# Editing a nanobody against TraD

The target is the conjugal transfer protein TraD from Xanthomonadaceae, possibly just one domain of it: MMTSLAKEQAKLLMAEKAEQRKQQREAAKARLKERSALFRSADAHRKIVLGGLTIAAGADDWDPAEIVGALLLVAEQLAQHPGKREHLRQKGIQHLEAREAERQAARS

The starting binder is a 125-residue nanobody: EVQLVESGGGLVQPGGSLRLSCAASGVTSSDYSMGWFRQAPGKGREFVATHSSFLGIGRTNYADSVKGRFTISRDNAGNSVYLQMNSLRAEDTAVYYCLFRKLIVDEDMSIRSYWGQGTQVTVSS

Structure prediction before any mutation:
């Protein structure tokens, strides 16, 4: 620090650290952008599946509040009567299997 | 197209154990259900157990008649399902069928089901 050489070495070290910090910030920004895109893609797929199930159940022309209200009512009944969950699952599976059978018949 | 290969059936004494296996090939998604149904002579197919994984949520379900005695598990790497059957009883005698179900995600939303050939389990003295 007392010599001209020491001052020059200090300037080079400070410039090197500044470049490292810049590169670290740019890499962090790129990682955040990639994670956000992956989350949005997975979130969109989940919503498409849930919406498709609503359509398959014939509720796609219901008022949105009616869709939510029906689900809340069923959730309350399931909390009081947990055994009904198996019945609901069987009913839904039978309906979705019937839709596949109709789809296959239409293609033949 | 999904194909299923079952194994592990056989003859066992009451109180004994067996482990059934089912390997699925042609699987293109981790969103599916695999499990077991059984059919005793002169009866319809009866649900036994399933392991489902849809939208990142795993669930297991058992028929009341097998709870506490049977355990279903899934090999995440190999698309295989296993049924560990303990404390076997004469009424467990049946042909056990592997079931694979996948959700078809398109404008028509449906479930496509695939069945194995079945493996005989006989519980007798």
């Amino acid at each position: 620090m007392m010599t001209s050489l020491a001052k020059e070495q200090a300037k080079l070290l400070m410039a090197e650290k500044a470049e490292q910090r810049k590169q670290q910030r740019e890499a962090a920004k790129a990682r955040l952008k990639e994670r956000s895109a992956l989350f949005r893609s997975a979130d969109a797929h989940r919503k498409i599946v849930l919406g498709g199930l609503t359509i398959a159940a014939g509720a796609d022309d219901w008022d949105p509040a009616e869709i939510v209200g029906a689900l809340l009512l069923v959730a309350e009944q399931l909390a009081q009567h947990p055994g009904k969950r198996e019945h609901l699952r069987q009913k839904g599976i039978q309906h979705l299997e019937a839709r596949e059978a109709e789809r296959q018949a239409a293609r033949s | 197209e999904v194909q299923l290969v079952e194994s592990g059936g056989g003859l066992v004494q009451p109180g004994g154990s067996l482990r059934l296996s089912c390997a699925a090939s042609g699987v293109t998604s981790s969103d599916y259900s695999m499990g077991w149904f059984r059919q005793a002579p002169g009866k319809g197919r009866e649900f036994v157990a399933t392991h489902s994984s849809f939208l990142g949520i795993g669930r297991t379900n058992y028929a009341d008649s097998v709870k506490g005695r049977f355990t279903i598990s899934r090999d995440n790497a190999g698309n295989s399902v296993y049924l560990q059957m303990n404390s076997l009883r004469a009424e467990d005698t049946a042909v056990y069928y592997c079931l694979f179900r996948k959700l078809i995600v398109d404008e028509d939303m449906s479930i496509r089901s695939y069945w194995g050939q079945g493996t005989q389990v006989t519980v007798s003295s």

The site is helical, with hydrophobic target residues such as V49, L53, I93 and L96 alongside charged ones such as E97, R99, E100 and R103. The nanobody reaches it mainly through its CDR3 loop. Numbering is sequential along each chain, not an antibody scheme.

Every structure and outcome here is a computed prediction, and none comes from an assay. Each candidate edits the parent sequence, the best design so far, and replaces it only where stated. Edited residues are always the binder's, and their contact partners the target's.

## CDR3 along the helix around E100

Problem: S110 lies against R99 and hydrogen-bonds to E100. I111 packs on I93, L96 and E97, with a backbone hydrogen bond to L96. Would S110→F with I111→M leave predicted binding unaffected?

Solution: No, predicted binding rises, and this becomes the parent sequence. F110 gives up the hydrogen bond but covers R99, E100 and R103, while M111 keeps I93 and L96. The ring may suit the long carbon stems of those charged residues, though both edits could contribute.

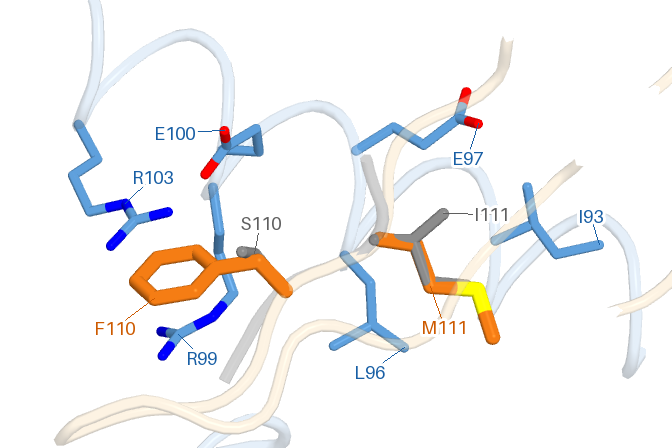
S110→F and I111→M beside target I93, L96, E97, R99, E100 and R103, with old side chains gray, new ones orange and target residues blue. Here and below, any dashes link polar atoms that lie close in one sampled model; a bond that most other predictions lack is treated as absent in the text.

Problem: R112 forms a salt bridge with E100. Does modelled binding survive R112→H intact?

Solution: No, it weakens in the model. H112 only grazes E97 and E100. Shorter and mostly neutral, histidine probably cannot replace the charge pair this parent makes.

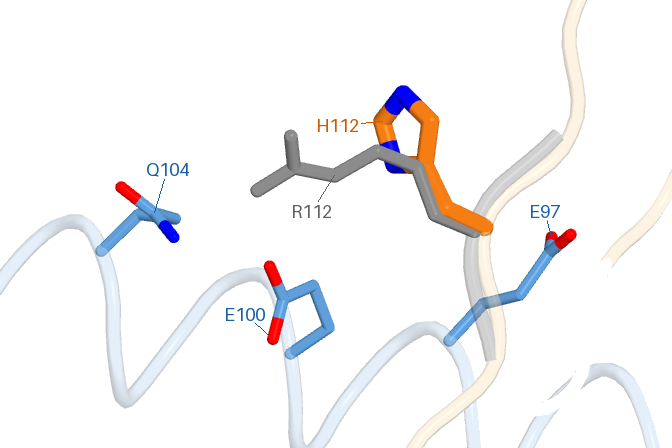
R112→H with target E97, E100 and Q104.

Problem: V105 rests on V49, and D106 pairs with R103. Is binding predicted to be stronger or weaker with V105→M and D106→Q?

Solution: Weaker, by prediction. M105 adds contact with H45, but Q106 merely brushes R103 and R107. Removing an acid beside these arginines is a plausible cost, though not tested alone.

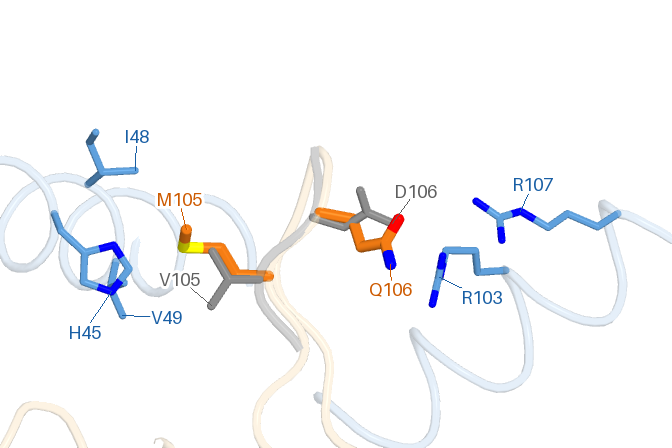
V105→M and D106→Q with target H45, I48, V49, R103 and R107.

Problem: I57, in CDR2, has no steady contact, I104 packs on E100, and S113 hydrogen-bonds to E97. Do I57→T, I104→L and S113→R damage the modelled interface?

Solution: Yes, predicted binding suffers badly. No reliable bound structure emerges, so contacts cannot identify the cause.

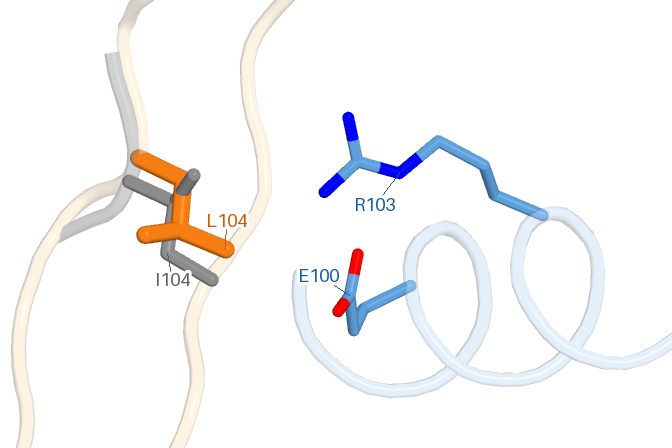
I104→L with target E100 and R103.

## The acid and arginine pairings

Problem: D108 forms a salt bridge with R99, as R112 does with E100. With D108→A and R112→N, would the binder be expected to hold on more firmly?

Solution: No, far less firmly in the prediction, which finds no convincing placement. Both charges disappear together, so neither can be singled out.

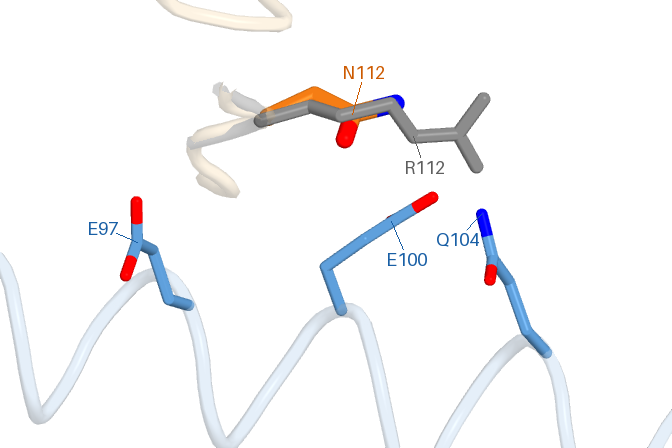
R112→N with target E97, E100 and Q104.

Problem: Is it true that D108→G, at the residue paired with R99, leaves computed binding unaffected?

Solution: No, computed binding rises, giving a new parent sequence. G108 hardly touches R99, and binder V105 loosens from V49. However, binder D106 gains a salt bridge to R107, and binder D31 hydrogen-bonds to H45. Glycine's flexibility may let the loop settle more favorably.

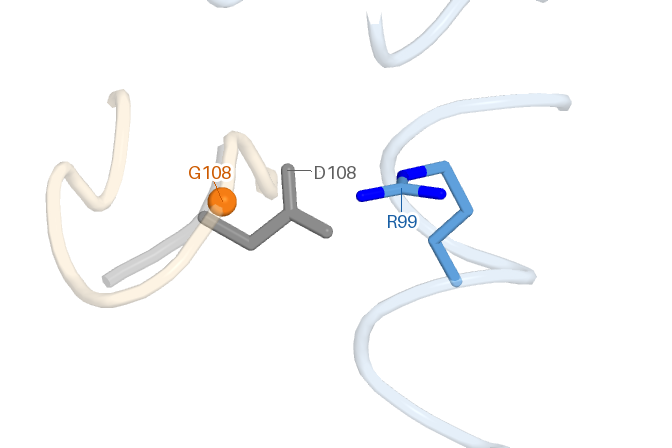
D108→G with target R99.

Problem: S113 hydrogen-bonds to E97. Does predicted binding come through S113→E intact?

Solution: No, it is predicted to weaken sharply. E113 presses against E97, and the two negative charges probably repel.

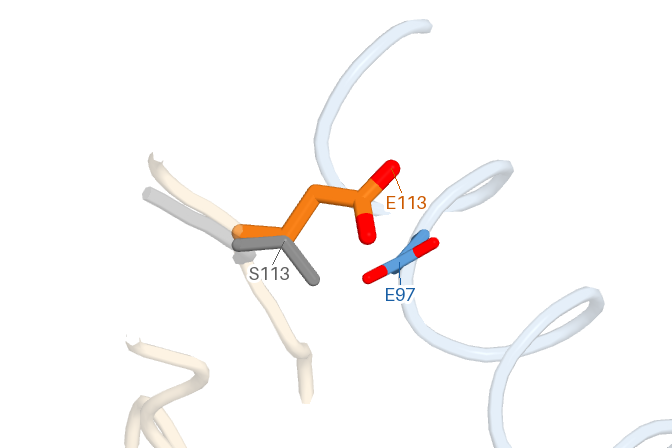
S113→E with target E97.

Problem: V105 now skims V49, G108 skims R99, and S113 bonds to E97. Which word fits modelled binding after V105→S, G108→E and S113→D: stronger or weaker?

Solution: Weaker, and by a wide predicted margin, with no dependable pose. Another acid facing E97 is a suspect, but the other edits may matter too.

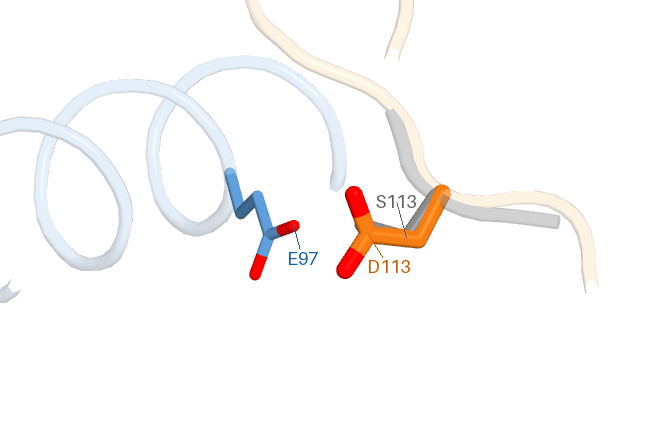
S113→D with target E97.

## The V49 patch and its surroundings

Problem: F54, in CDR2, makes no lasting contact. M109 sits on V49, G52 and L53, with a backbone hydrogen bond to R99. R112 now rests on E100 without its salt bridge. Do F54→Y, M109→I and R112→H harm the predicted interface?

Solution: No, binding likely benefits in the model, and this becomes the parent sequence. I109 keeps methionine's contacts, Y54 still has no steady partner, and H112 touches lightly. Binder V105 regains V49 and binder S113 adds a backbone bond to E97, while binder D31 and L55 lose H45 and L50, respectively. No edit earns sole credit, but histidine may cost less with the salt bridge already gone.

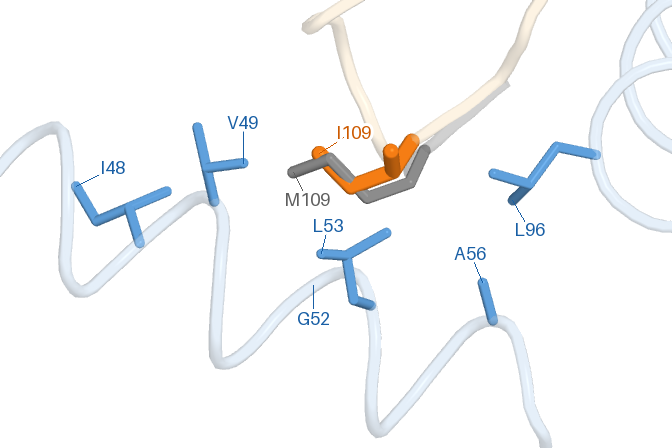
M109→I with target I48, V49, G52, L53, A56 and L96.

Problem: I104 leans on E100. Would I104→F give a firmer predicted hold?

Solution: No, the predicted hold is looser. F104 only brushes R103, and binder D106 loses its salt bridges to R103 and R107. The bulky ring may displace this stretch of loop.

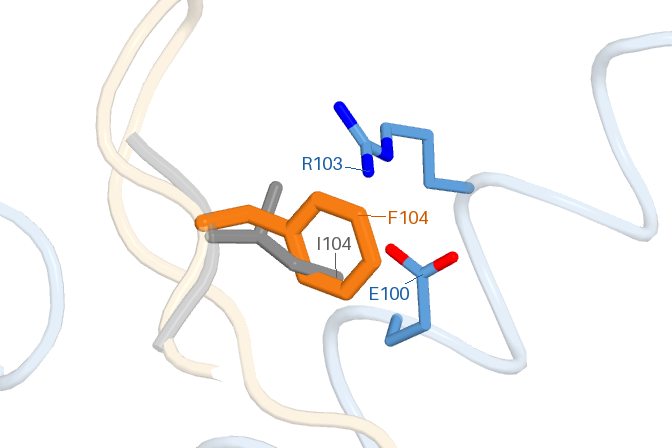
I104→F with target E100 and R103.

Problem: L55 packs on V49, which L103 grazes, and M111 holds I93 and L96. Would L55→Y, L103→V and M111→S leave modelled binding unchanged?

Solution: No, modelled binding drops steeply, and the complex cannot be placed with confidence. Losing methionine's hydrophobic bulk could contribute, but that is conjecture.

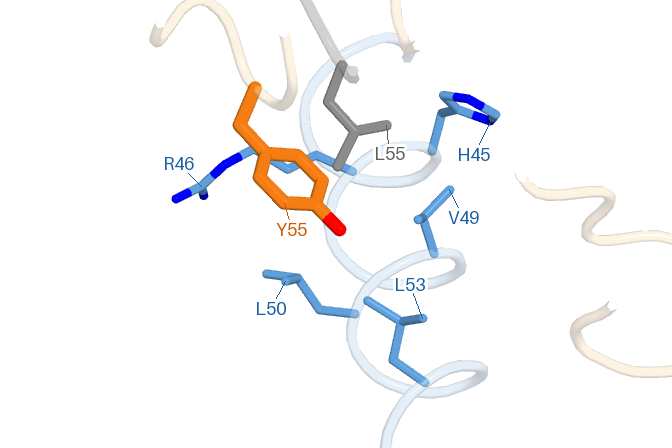
L55→Y with target H45, R46, V49, L50 and L53.

## The I93 to E100 face and the adjoining loop

Problem: M111 packs on I93 and L96 and bonds to the L96 backbone. S113 bonds to E97 through both side chain and backbone. Does computed binding survive M111→W with S113→R?

Solution: No, it falls far in the computation. R113 gains a salt bridge with E97 and W111 still covers I93 and L96, but the backbone bonds at both positions vanish. The larger side chains may push the loop off the helix.

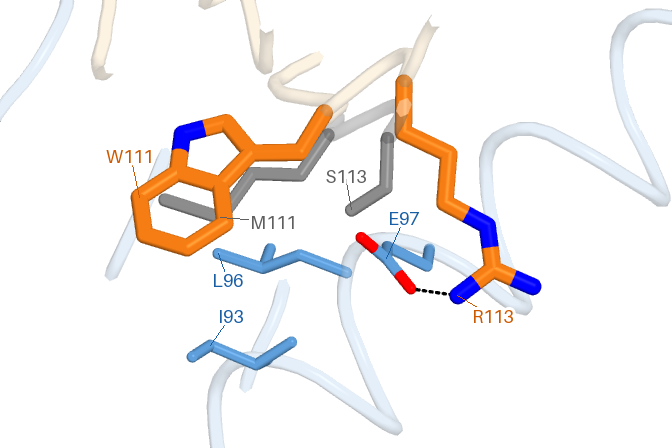
M111→W and S113→R with target I93, L96 and E97.

Problem: S113 offers E97 its hydroxyl as well as its backbone. Is predicted binding stronger or weaker with S113→G?

Solution: Neither; the prediction is about equal, so serine stays. G113 keeps the backbone bond, suggesting that the hydroxyl is dispensable.

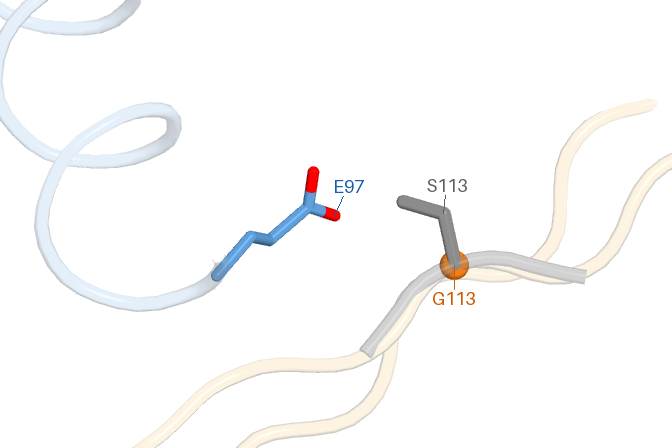
S113→G with target E97.

Problem: L103 grazes V49, I104 packs on E100, and V105 rests on H45 and V49. Do L103→G, I104→L and V105→L damage the computed interface?

Solution: Yes, predicted binding suffers severely, leaving no trustworthy pose. These consecutive residues may support the loop's shape, but there are no contacts to confirm it.

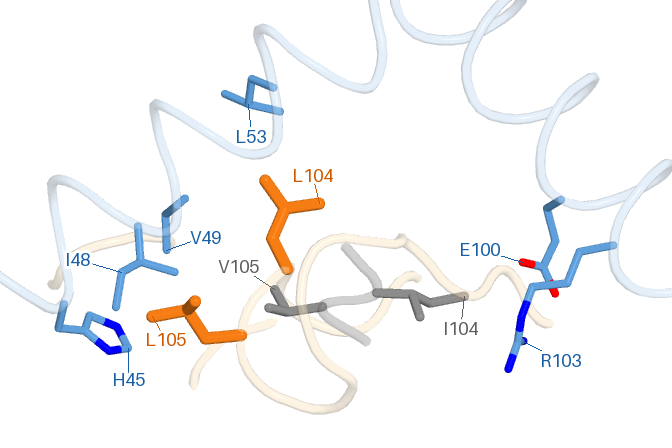
V105→L and I104→L with target H45, I48, V49, L53, E100 and R103.

Problem: S113 is hydrogen-bonded to E97. Had the parent carried S113→T, would its modelled grip be firmer?

Solution: No, it is predicted to be about as firm, and serine remains. T113 preserves the side-chain and backbone bonds, so the extra methyl group apparently fits.

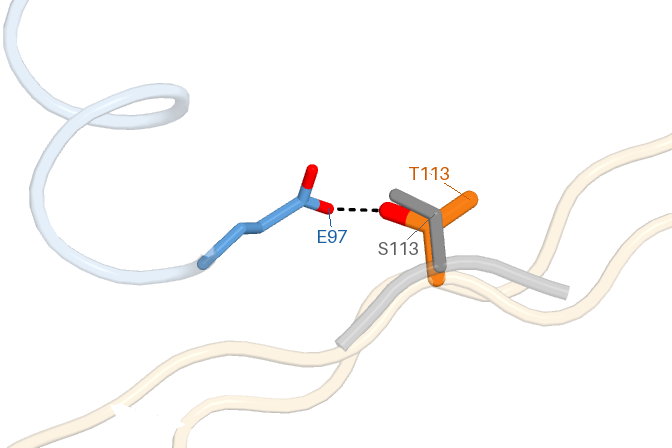
S113→T with target E97.

Problem: F110 covers R99, E100 and R103, M111 holds I93 and L96, and H112 skims E97 and E100. Is predicted binding indifferent to F110→S, M111→L and H112→R?

Solution: No, predicted binding drops. S110 hydrogen-bonds to E100 and R103, L111 keeps methionine's contacts, and R112 pairs with E100. But R112 also nears positive R107, binder D106 loses its salt bridges, and binder I104 leaves E100. Those costs, with the missing ring, may outweigh the new polar contacts.

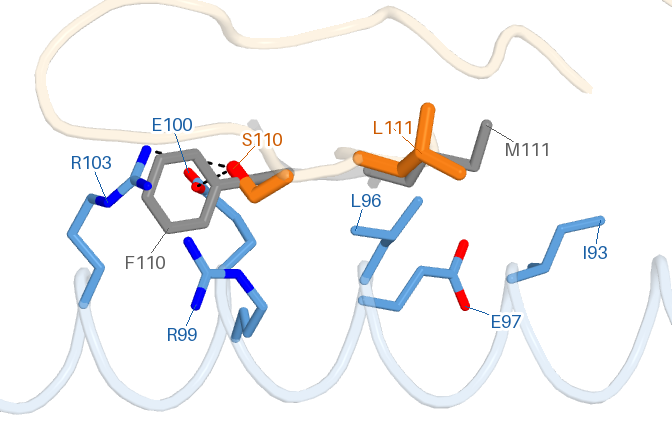
F110→S and M111→L with target I93, L96, E97, R99, E100 and R103.

Problem: I104 packs on E100, G108 brushes R99, and H112 brushes E97 and E100. Does modelled binding withstand I104→A, G108→A and H112→F?

Solution: No, it weakens greatly in the model. F112 packs on E100 and A108 still brushes R99, but A104 has no steady contact. Binder D106 loses R107, and binder S113 loses its backbone bond to E97. A shifted loop seems plausible, with the responsible edit unknown.

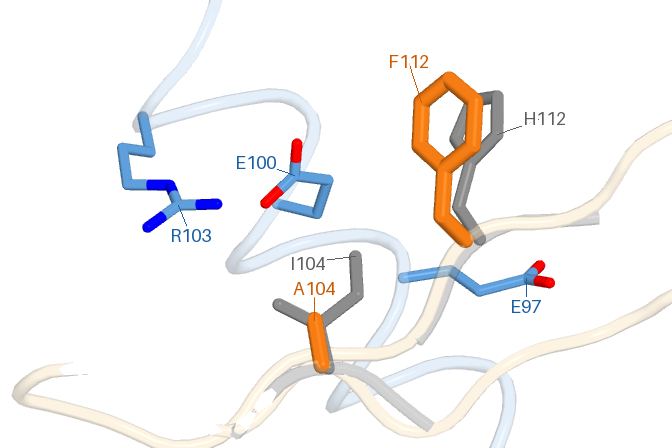
H112→F and I104→A with target E97, E100 and R103.

Problem: M111 spans I93 and L96. Does M111→I make expected binding stronger or weaker?

Solution: Weaker, the model predicts. I111 keeps L96 and touches E97 but misses I93, and binder S113 loses its backbone bond to E97. In this parent, unbranched methionine probably fits better than isoleucine, which branches near the backbone.

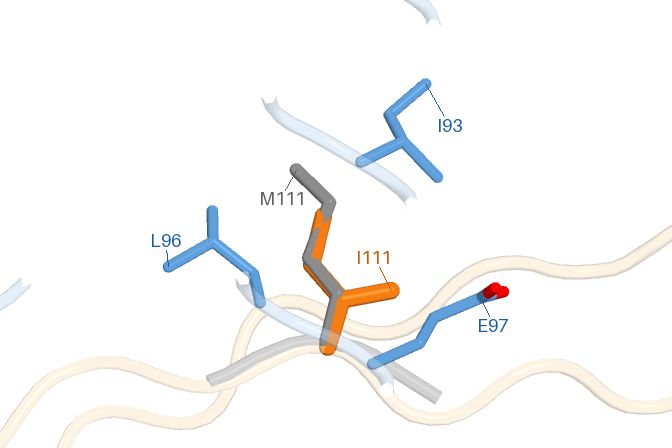
M111→I with target I93, L96 and E97.

## What TraD wants from a binder

The best design carries F54→Y, D108→G, M109→I, S110→F, I111→M and R112→H. Its predicted binding is far better than the starting design's, and its modelled interface is moderately confident.

Its sequence is: EVQLVESGGGLVQPGGSLRLSCAASGVTSSDYSMGWFRQAPGKGREFVATHSSYLGIGRTNYADSVKGRFTISRDNAGNSVYLQMNSLRAEDTAVYYCLFRKLIVDEGIFMHSYWGQGTQVTVSS

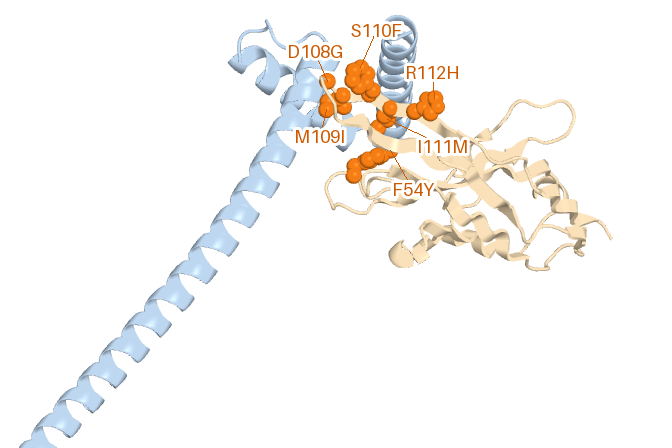
The whole final complex, with the target pale blue, the binder pale orange and side chains that differ from the start as orange spheres.

The predictions favor a hydrophobic run in CDR3. Binder I109 covers target V49, G52 and L53, F110 lies across target R99, E100 and R103, and flexible M111 reaches target I93 and L96. Backbone bonds from binder 109, 111 and 113 to target R99, L96 and E97 appear to align that run.

Around it, the predictions favor glycine at binder 108, isoleucine over phenylalanine at 104, and a small neutral residue at 113. The best design also keeps binder D106 facing target R103 and R107, binder R101 paired with target E97, binder N61 bonded to target R89, and binder L55 and V105 on target V49. Binder position 112 seems to depend on context.

The predictions argue against an acid at binder 113, and against bulk or branching that disturbs the backbone bonds or the D106 pairings. A salt bridge alone is no guarantee: in these models, one can be lost while binding improves, or gained while it weakens.